Changing a minibinder against a DUF1330 domain-containing protein

The target is a DUF1330 domain-containing protein from Actinomycetota, possibly just one domain of it: MAITPNTEQFAEYAKSDLAGEVVMLNLLRFARTGASEKESGAAAYSRYGDQVTKMVEAQGGTIVWSGRPHHVFIGDPEADQWDAAVLVMYPSREKFIEMVSTPEYNDAHKDRESGLEATVVLACEPAPLFRVLDG

The starting design is a 92-residue minibinder: SRQARAIRIAKYFARWLRLNPAVPRERQGGETVAQAAERFLRALLSVIEHAGATPAELRAFTAAFYGSGSDDPFETLLELFEAWLDEAERRQ

Structure prediction before any mutation:
């Protein structure tokens, strides 16, 4: 299960010519414990979240939406269950990659890694639904 | 310009690689160290090509890698990547 991008995923992100805002769609599944048995995975991730929220805002970004998926209505009730869903907007792909390439972010990222069992992170181009469906 | 932006983004990628040196070294699917290094080479070539590297520059990058004789091919590749980006930035 992946919790960090590999080189090819990061390179493809770096090669994107898409201008404008990017929305990072985060699906999160928390580990039972974080860095130690004394802390839940969710608590470890929350510590990362507190630190990174300031970095997101410094880059001009914002949390657009967050929710708690508590029931798989369609799909596999085990494989498709996630604990949190978060949409984060950045003004550009450059702003996101600038943030994640700092020592401060990478130090905070340790708490993210220790708090997660699994994650999916999708870089999305915002668009009206009719444009998304058309193609 | 679009090329200047691509160079800036690629420089952030280089900084991330410096902060995450284990990532390009992770071997996949039973590949050898040499195969993992070649996979890293292909990713870096694709990024500098996007950032404006000419075919001659891509060939020179590749030749420099294979001609290096380095004990650490991943460090060599990151050094070559950084050097190309520094020169590309100066030309802007």
């Amino acid at each position: 299960m992946a919790i960090t991008p590999n080189t090819e995923q990061f390179a493809e992100y770096a090669k994107s010519d898409l201008a404008g805002e990017v929305v990072m769609l985060n699906l999160l599944r928390f580990a039972r414990t974080g860095a130690s048995e004394k802390e839940s995975g969710a608590a470890a991730y929350s510590r990362y979240g507190d630190q990174v929220t300031k970095m997101v805002e410094a880059q001009g970004g914002t949390i657009v939406w967050s929710g708690r998926p508590h029931h798989v209505f369609i799909g596999d009730p085990e494989a498709d269950q996630w604990d949190a869903a978060v949409l984060v907007m950045y003004p550009s792909r450059e702003k996101f990659i600038e943030m994640v390439s700092t020592p401060e972010y990478n130090d905070a990222h340790k708490d993210r890694e220790s708090g997660l069992e699994a994650t999916v992170v999708l870089a999305c181009e915002p668009a009206p639904l009719f444009r998304v469906l058309d193609g | 310009s679009r090329q200047a932006r691509a160079i800036r983004i690629a420089k952030y990628f280089a900084r991330w690689l410096r902060l995450n040196p284990a990532v390009p070294r992770e071997r996949q699917g039973g590949e050898t160290v040499a195969q993992a290094a070649e996979r890293f080479l292909r990713a870096l070539l694709s990024v500098i090509e996007h950032a404006g590297a000419t075919p001659a520059e891509l060939r020179a990058f590749t030749a420099a890698f294979y001609g290096s004789g380095s004990d650490d091919p991943f460090e060599t590749l990151l050094e070559l990547f950084e050097a190309w980006l520094d020169e590309a930035e100066r030309r802007q």

All structures and binding effects described here are computed predictions, not laboratory measurements.

Do V23A and H50D make the starting design a weaker binder? No, predicted binding is about the same. Binder V23 rests on target N6, whereas alanine makes a backbone hydrogen bond to target T7. Aspartate at 50 stays against target K15 but trades the histidine's hydrogen bonds, to the target's K15 backbone and D17, for one to its S16 backbone. These exchanges may roughly cancel. The start remains the working design, on which the next step builds.

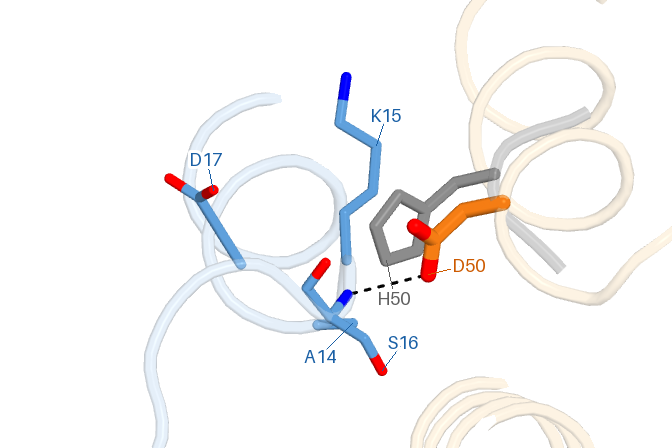
H50D, with the old side chain in gray, the new one in orange and target A14, K15, S16 and D17 in blue. Here and below, any dashes link polar atoms that lie close in one sampled model; a bond that most other predictions lack is treated as absent in the text.

Do I9W, Y12F and A43R help the binder stick? No, predicted binding is far worse. In the working design, I9 sits against target A14, E94 and I97, Y12 lies on target I97 and E98, and A43 grazes target T7 and A11. The variant cannot be placed reliably, so its contacts are unknown. Crowding by the much larger tryptophan and arginine is one possibility.

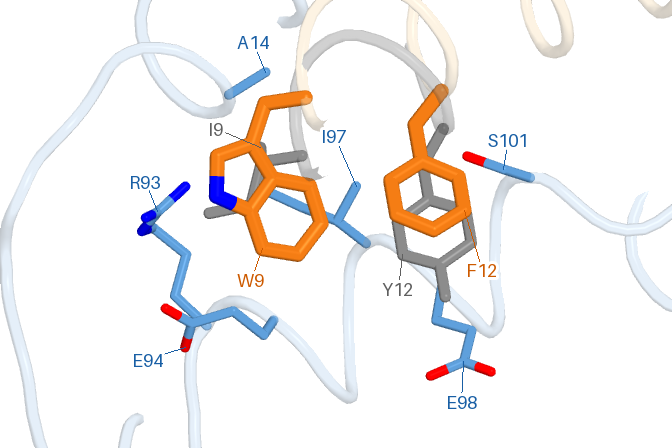
I9W and Y12F with target A14, E94, I97 and E98.

True or false: the variant with A43R, V47A and H50F binds less tightly than the working design. True, it is predicted to bind far less tightly. Arginine forms salt bridges with target E8 and E12, but also comes near the positive charge of target K15. Alanine gives up the valine's packing on target A11 and K15, and phenylalanine cannot make the histidine's hydrogen bonds. The new salt bridges apparently do not cover these costs.

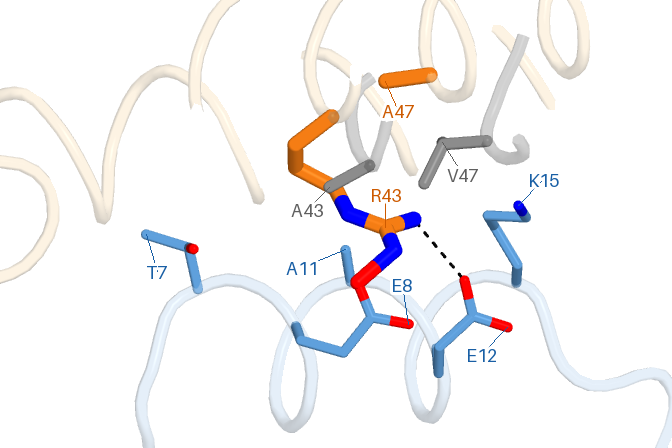
A43R and V47A with target T7, E8, A11, E12 and K15.

Can I order W16M with A43Q without worrying about losing binding? No, binding is expected to drop sharply. The binder's broad W16 ring spans target P5, F10 and S101, and the slimmer methionine no longer reaches P5. Glutamine at 43 hydrogen bonds to target T7, but nearby binder R39 loses its salt bridge with target E8. Either change could be responsible.

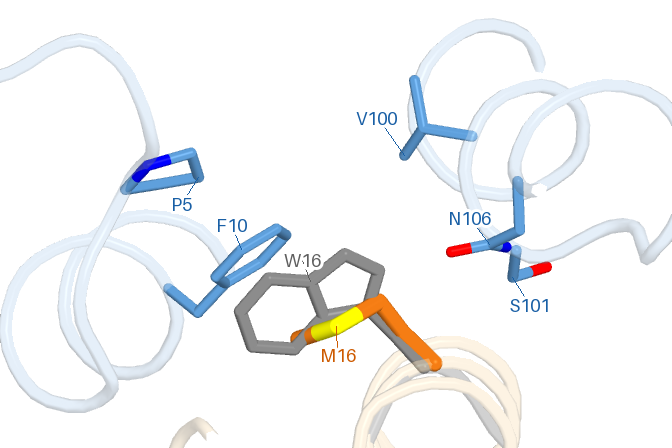
W16M with target P5, F10 and S101.

Do R8M and F13E weaken binding? Yes, predicted binding is much weaker. Uncharged methionine cannot keep the salt bridge from binder R8 to target E94. Binder F13 lies against target F10 and A11, while glutamate keeps only F10 and brings a charge to a nonpolar patch, where it is probably a poor fit.

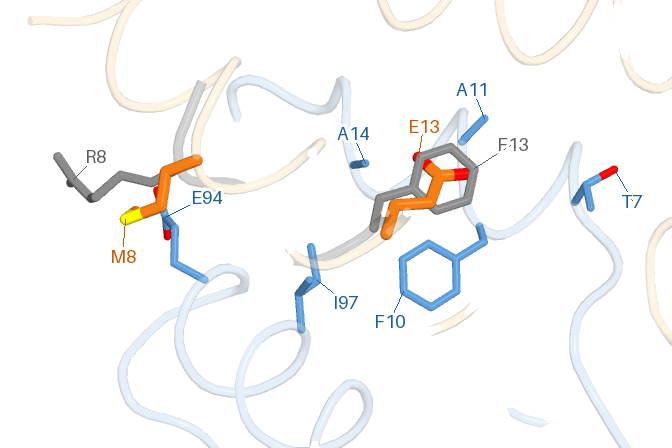
F13E and R8M with target F10, A11 and E94.

Would you expect R5E and Y12R to make the binder stick better? No, they make computed binding worse. Arginine at 12 keeps the tyrosine's contacts with target I97 and E98 and adds a salt bridge to target E94. However, binder position 5, previously in only marginal contact, now puts a negative charge near that same glutamate. Repulsion there, or loss of the aromatic ring, may outweigh the gain.

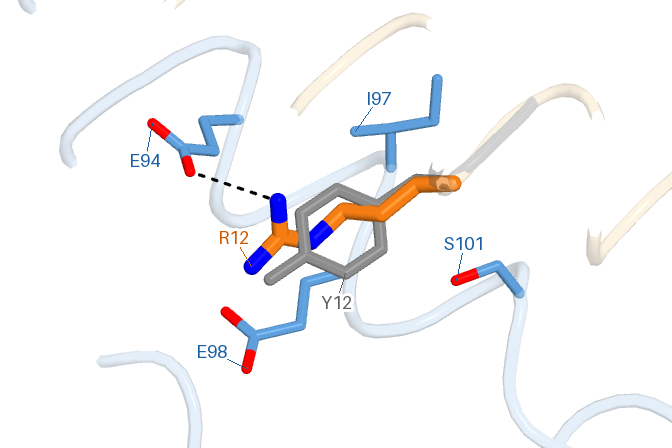
Y12R with target E94, I97, E98 and S101.

True or false: S46Q with V47I loosens the binder's hold. True, the modelled hold is weaker. Binder S46 and V47 both lean on target K15. Glutamine replaces that packing with a hydrogen bond, and isoleucine touches only target A11. Lysine has a long nonpolar stem, and covering it may be worth more here than an exposed hydrogen bond.

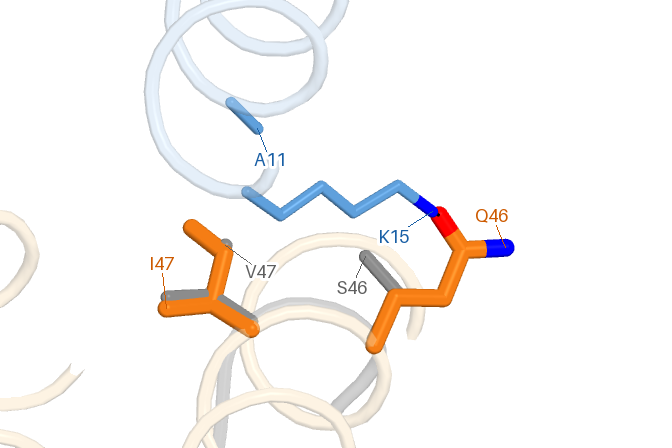
V47I and S46Q with target A11 and K15.

Can I order P24L with H50Y and expect to keep binding? Yes, binding is predicted to improve. Tyrosine gives up the histidine's hydrogen bonds, but lies against target K15 and D17 and reaches target R93 with a new one. The longer side chain may help, although leucine, which like the proline only brushes target T7, could act through the binder's own structure. Both changes enter the working design.

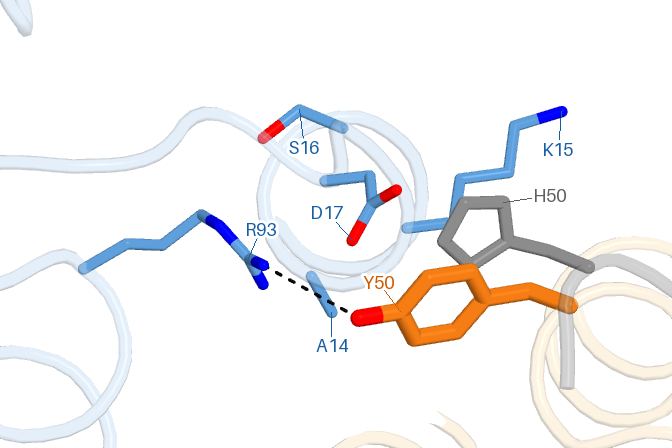
H50Y with target K15, D17 and R93.

Do Y12H, W16M and R39K make this a weaker binder? Yes, far weaker in the prediction. Histidine at 12 keeps the contacts with target I97 and E98 and adds a hydrogen bond to target S101. Methionine at 16 again loses target P5, and lysine at 39 hardly reaches target E8, where arginine rested. The recurring loss at P5 suggests that the large tryptophan ring matters, without isolating it.

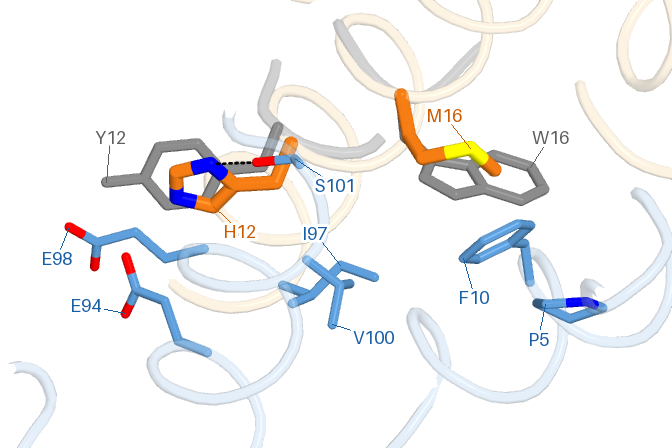
Y12H and W16M with target P5, F10, I97, E98 and S101.

Does A43T make the binder stick better? Yes, it improves predicted binding. Alanine in the binder's third helix just grazes target A11, and threonine only skims target T7, E8 and A11. Elsewhere, binder F13 gains contact with target T7, and binder S46 hydrogen bonds to target K15. A modest increase in size may settle the neighbouring contacts without crowding them. A43T joins the working design.

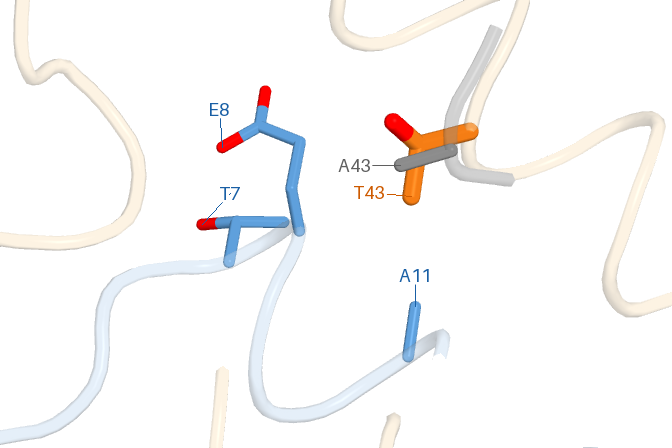
A43T with target T7, E8 and A11.

True or false: adding I9Y, W16F and Y50F makes binding less tight. True, by a large predicted margin. Tyrosine at 9 keeps the isoleucine's partners and adds target R93, while position 50 stays on target K15. Phenylalanine at 16 holds target P5 and F10 but loses target S101. Like methionine, it covers only part of the tryptophan's footprint, which may contribute to the drop.

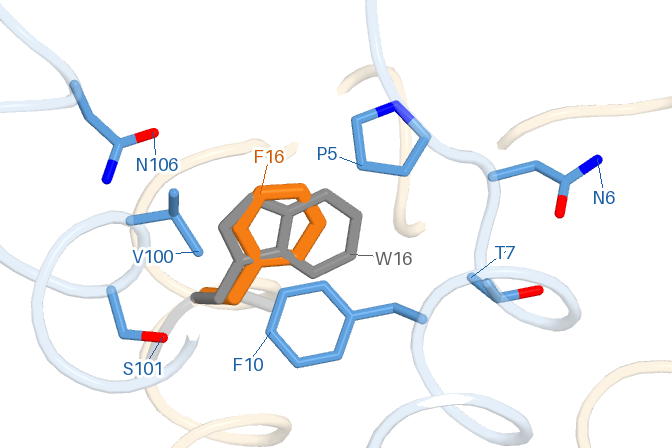
W16F with target P5, F10 and S101.

Is it safe to order L19F, S46Y and Y50R together? No, computed binding falls steeply. Phenylalanine keeps the leucine's contacts with target P103 and N106, tyrosine loses the serine's hydrogen bond to target K15, and arginine gains a salt bridge to target D17 and a hydrogen bond to the K15 backbone. Binder N20 and V47 also lose their holds on target N106 and A11, respectively, so the bulkier residues may be displacing their neighbours.

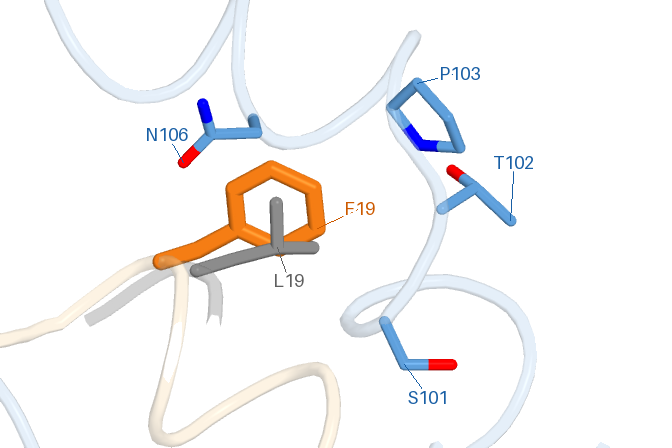
L19F with target T102, P103 and N106.

Do R5L, L19H and V23E weaken the binder's grip? No, modelled binding is essentially unchanged. Position 5 still touches target E94, and position 19 still meets target P103 and N106, adding a backbone hydrogen bond to target K110. Glutamate at 23 exchanges packing on target N6 for hydrogen bonds to target T4 and T7. The extra polar contacts bring no clear benefit, perhaps because water competes for them, and the changes are not kept.

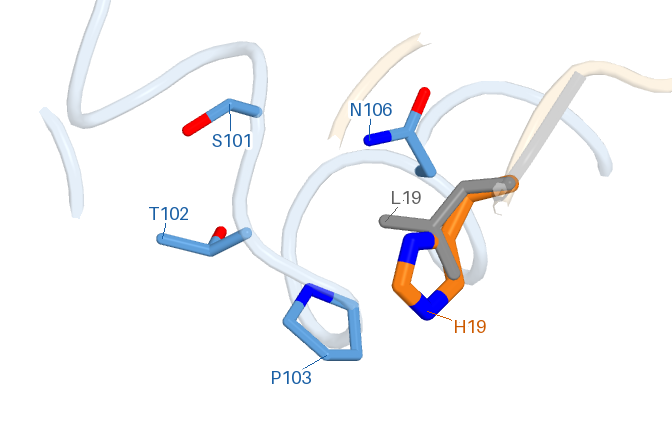
L19H with target T102, P103 and N106.

What about Y12I and L19T: do they make the binder stick better? No, predicted binding gets worse. Isoleucine still meets target I97 and E98, while threonine hydrogen bonds to target N106 but loses the leucine's contact with target P103. The salt bridge from binder R8 to target E94 also disappears, along with some packing by the third helix, so the cost may be spread across the interface.

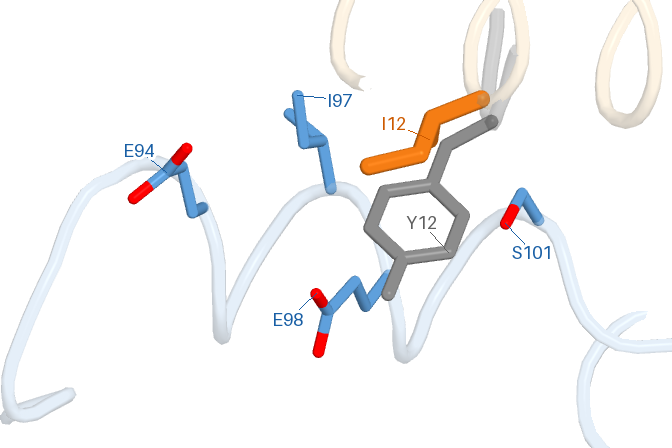
Y12I with target E94, I97 and E98.

True or false: the T43Y variant binds less tightly than the working design. True, it is computed to bind far less tightly. Tyrosine makes more direct contact than threonine, pressing on target T7 and E8 and hydrogen bonding to the latter. Yet binder R5, F13 and R15 lose their packing on target E94, T7 and S101, respectively. The cost belongs to this single change, and a plausible reading is that the ring is too big and shifts the binder.

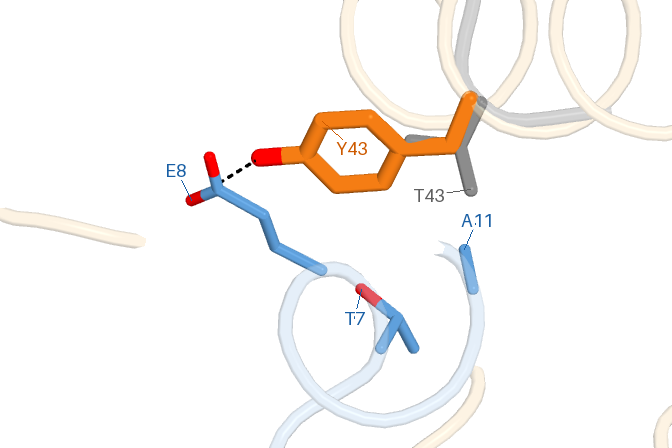
T43Y with target T7, E8 and A11.

Can I order F40V, Y50H and F65A without losing binding? Yes, binding is expected to improve. Valine gives up the phenylalanine's contact with target T7, the restored histidine rests on target K15 as tyrosine did, and position 65 has no lasting target contact before or after. Binder L17, Q28 and V47 gain contacts with target T7, E8 and K15, respectively. Removing bulk may let the helices settle differently, but the changed residues' own contacts do not explain the gain. All three changes are carried forward.

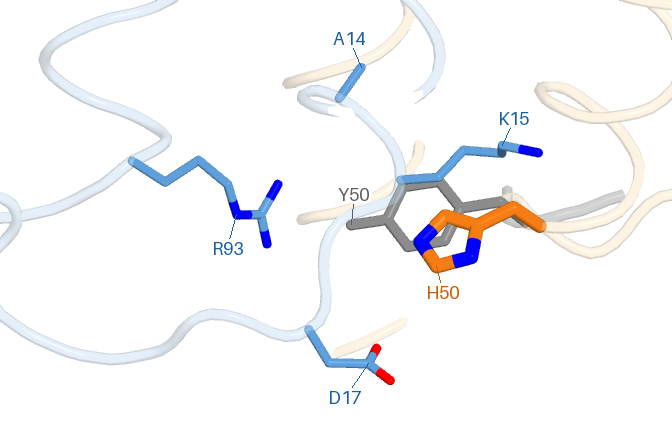
Y50H with target K15, D17 and R93.

Do Y12E, N20T and H50S make it a weaker binder? Yes, predicted binding is far weaker. Glutamate at 12 still touches target I97 and E98 and adds a backbone hydrogen bond to target S101, but sets a negative charge beside an acidic patch. Threonine loses the asparagine's hydrogen bond to target N106, while serine stays on target K15. Binder R8 also loses its salt bridge to target E94. Repulsion and the lost bonds could both contribute.

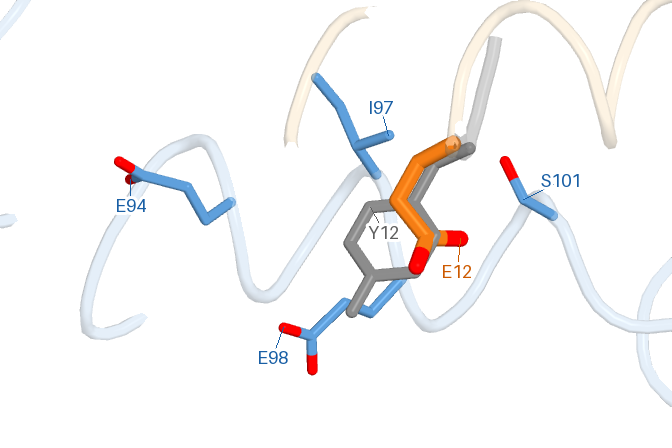
Y12E with target E94, I97, E98 and S101.

The best design overall carries P24L, F40V, A43T and F65A, with histidine back at 50. It has a confidently modelled interface and is predicted to bind far better than the start.

Its sequence is: SRQARAIRIAKYFARWLRLNPAVLRERQGGETVAQAAERVLRTLLSVIEHAGATPAELRAFTAAAYGSGSDDPFETLLELFEAWLDEAERRQ

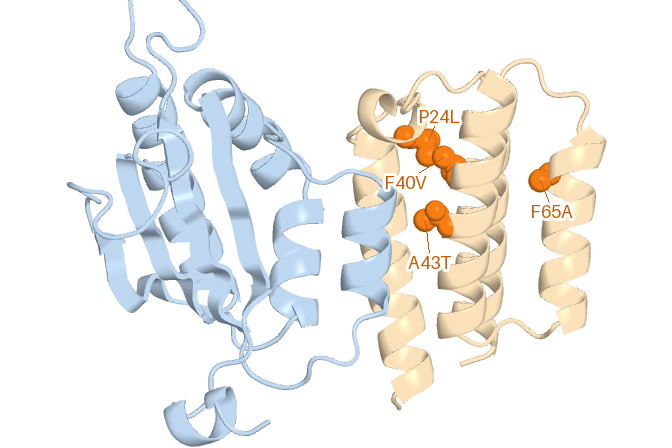
The final complex, with the target in pale blue, the binder in pale orange and side chains that differ from the start as orange spheres.

Against this target, the predictions favor a binder whose first helix presents a nonpolar, aromatic face: I9 on target A14 and I97, Y12 on target I97 and E98, F13 on target F10 and A11, and W16 across target P5, F10 and S101. Binder R8 supplies a positive charge for target E94, while L19 covers target P103 and N20 hydrogen bonds to target N106. Every variant replacing Y12 or W16 fares worse, though always alongside other changes.

On the binder's third helix, they favor R39 paired with target E8, a small threonine at 43, and compact S46 and V47 against target K15. Histidine and tyrosine at 50 each appear in an improved design. The predictions argue most directly against bulk at binder position 43, and more tentatively against smaller side chains at 16 and negative charges facing target F10, E94 or E98. An added hydrogen bond or salt bridge seldom appears to repay the loss of existing packing.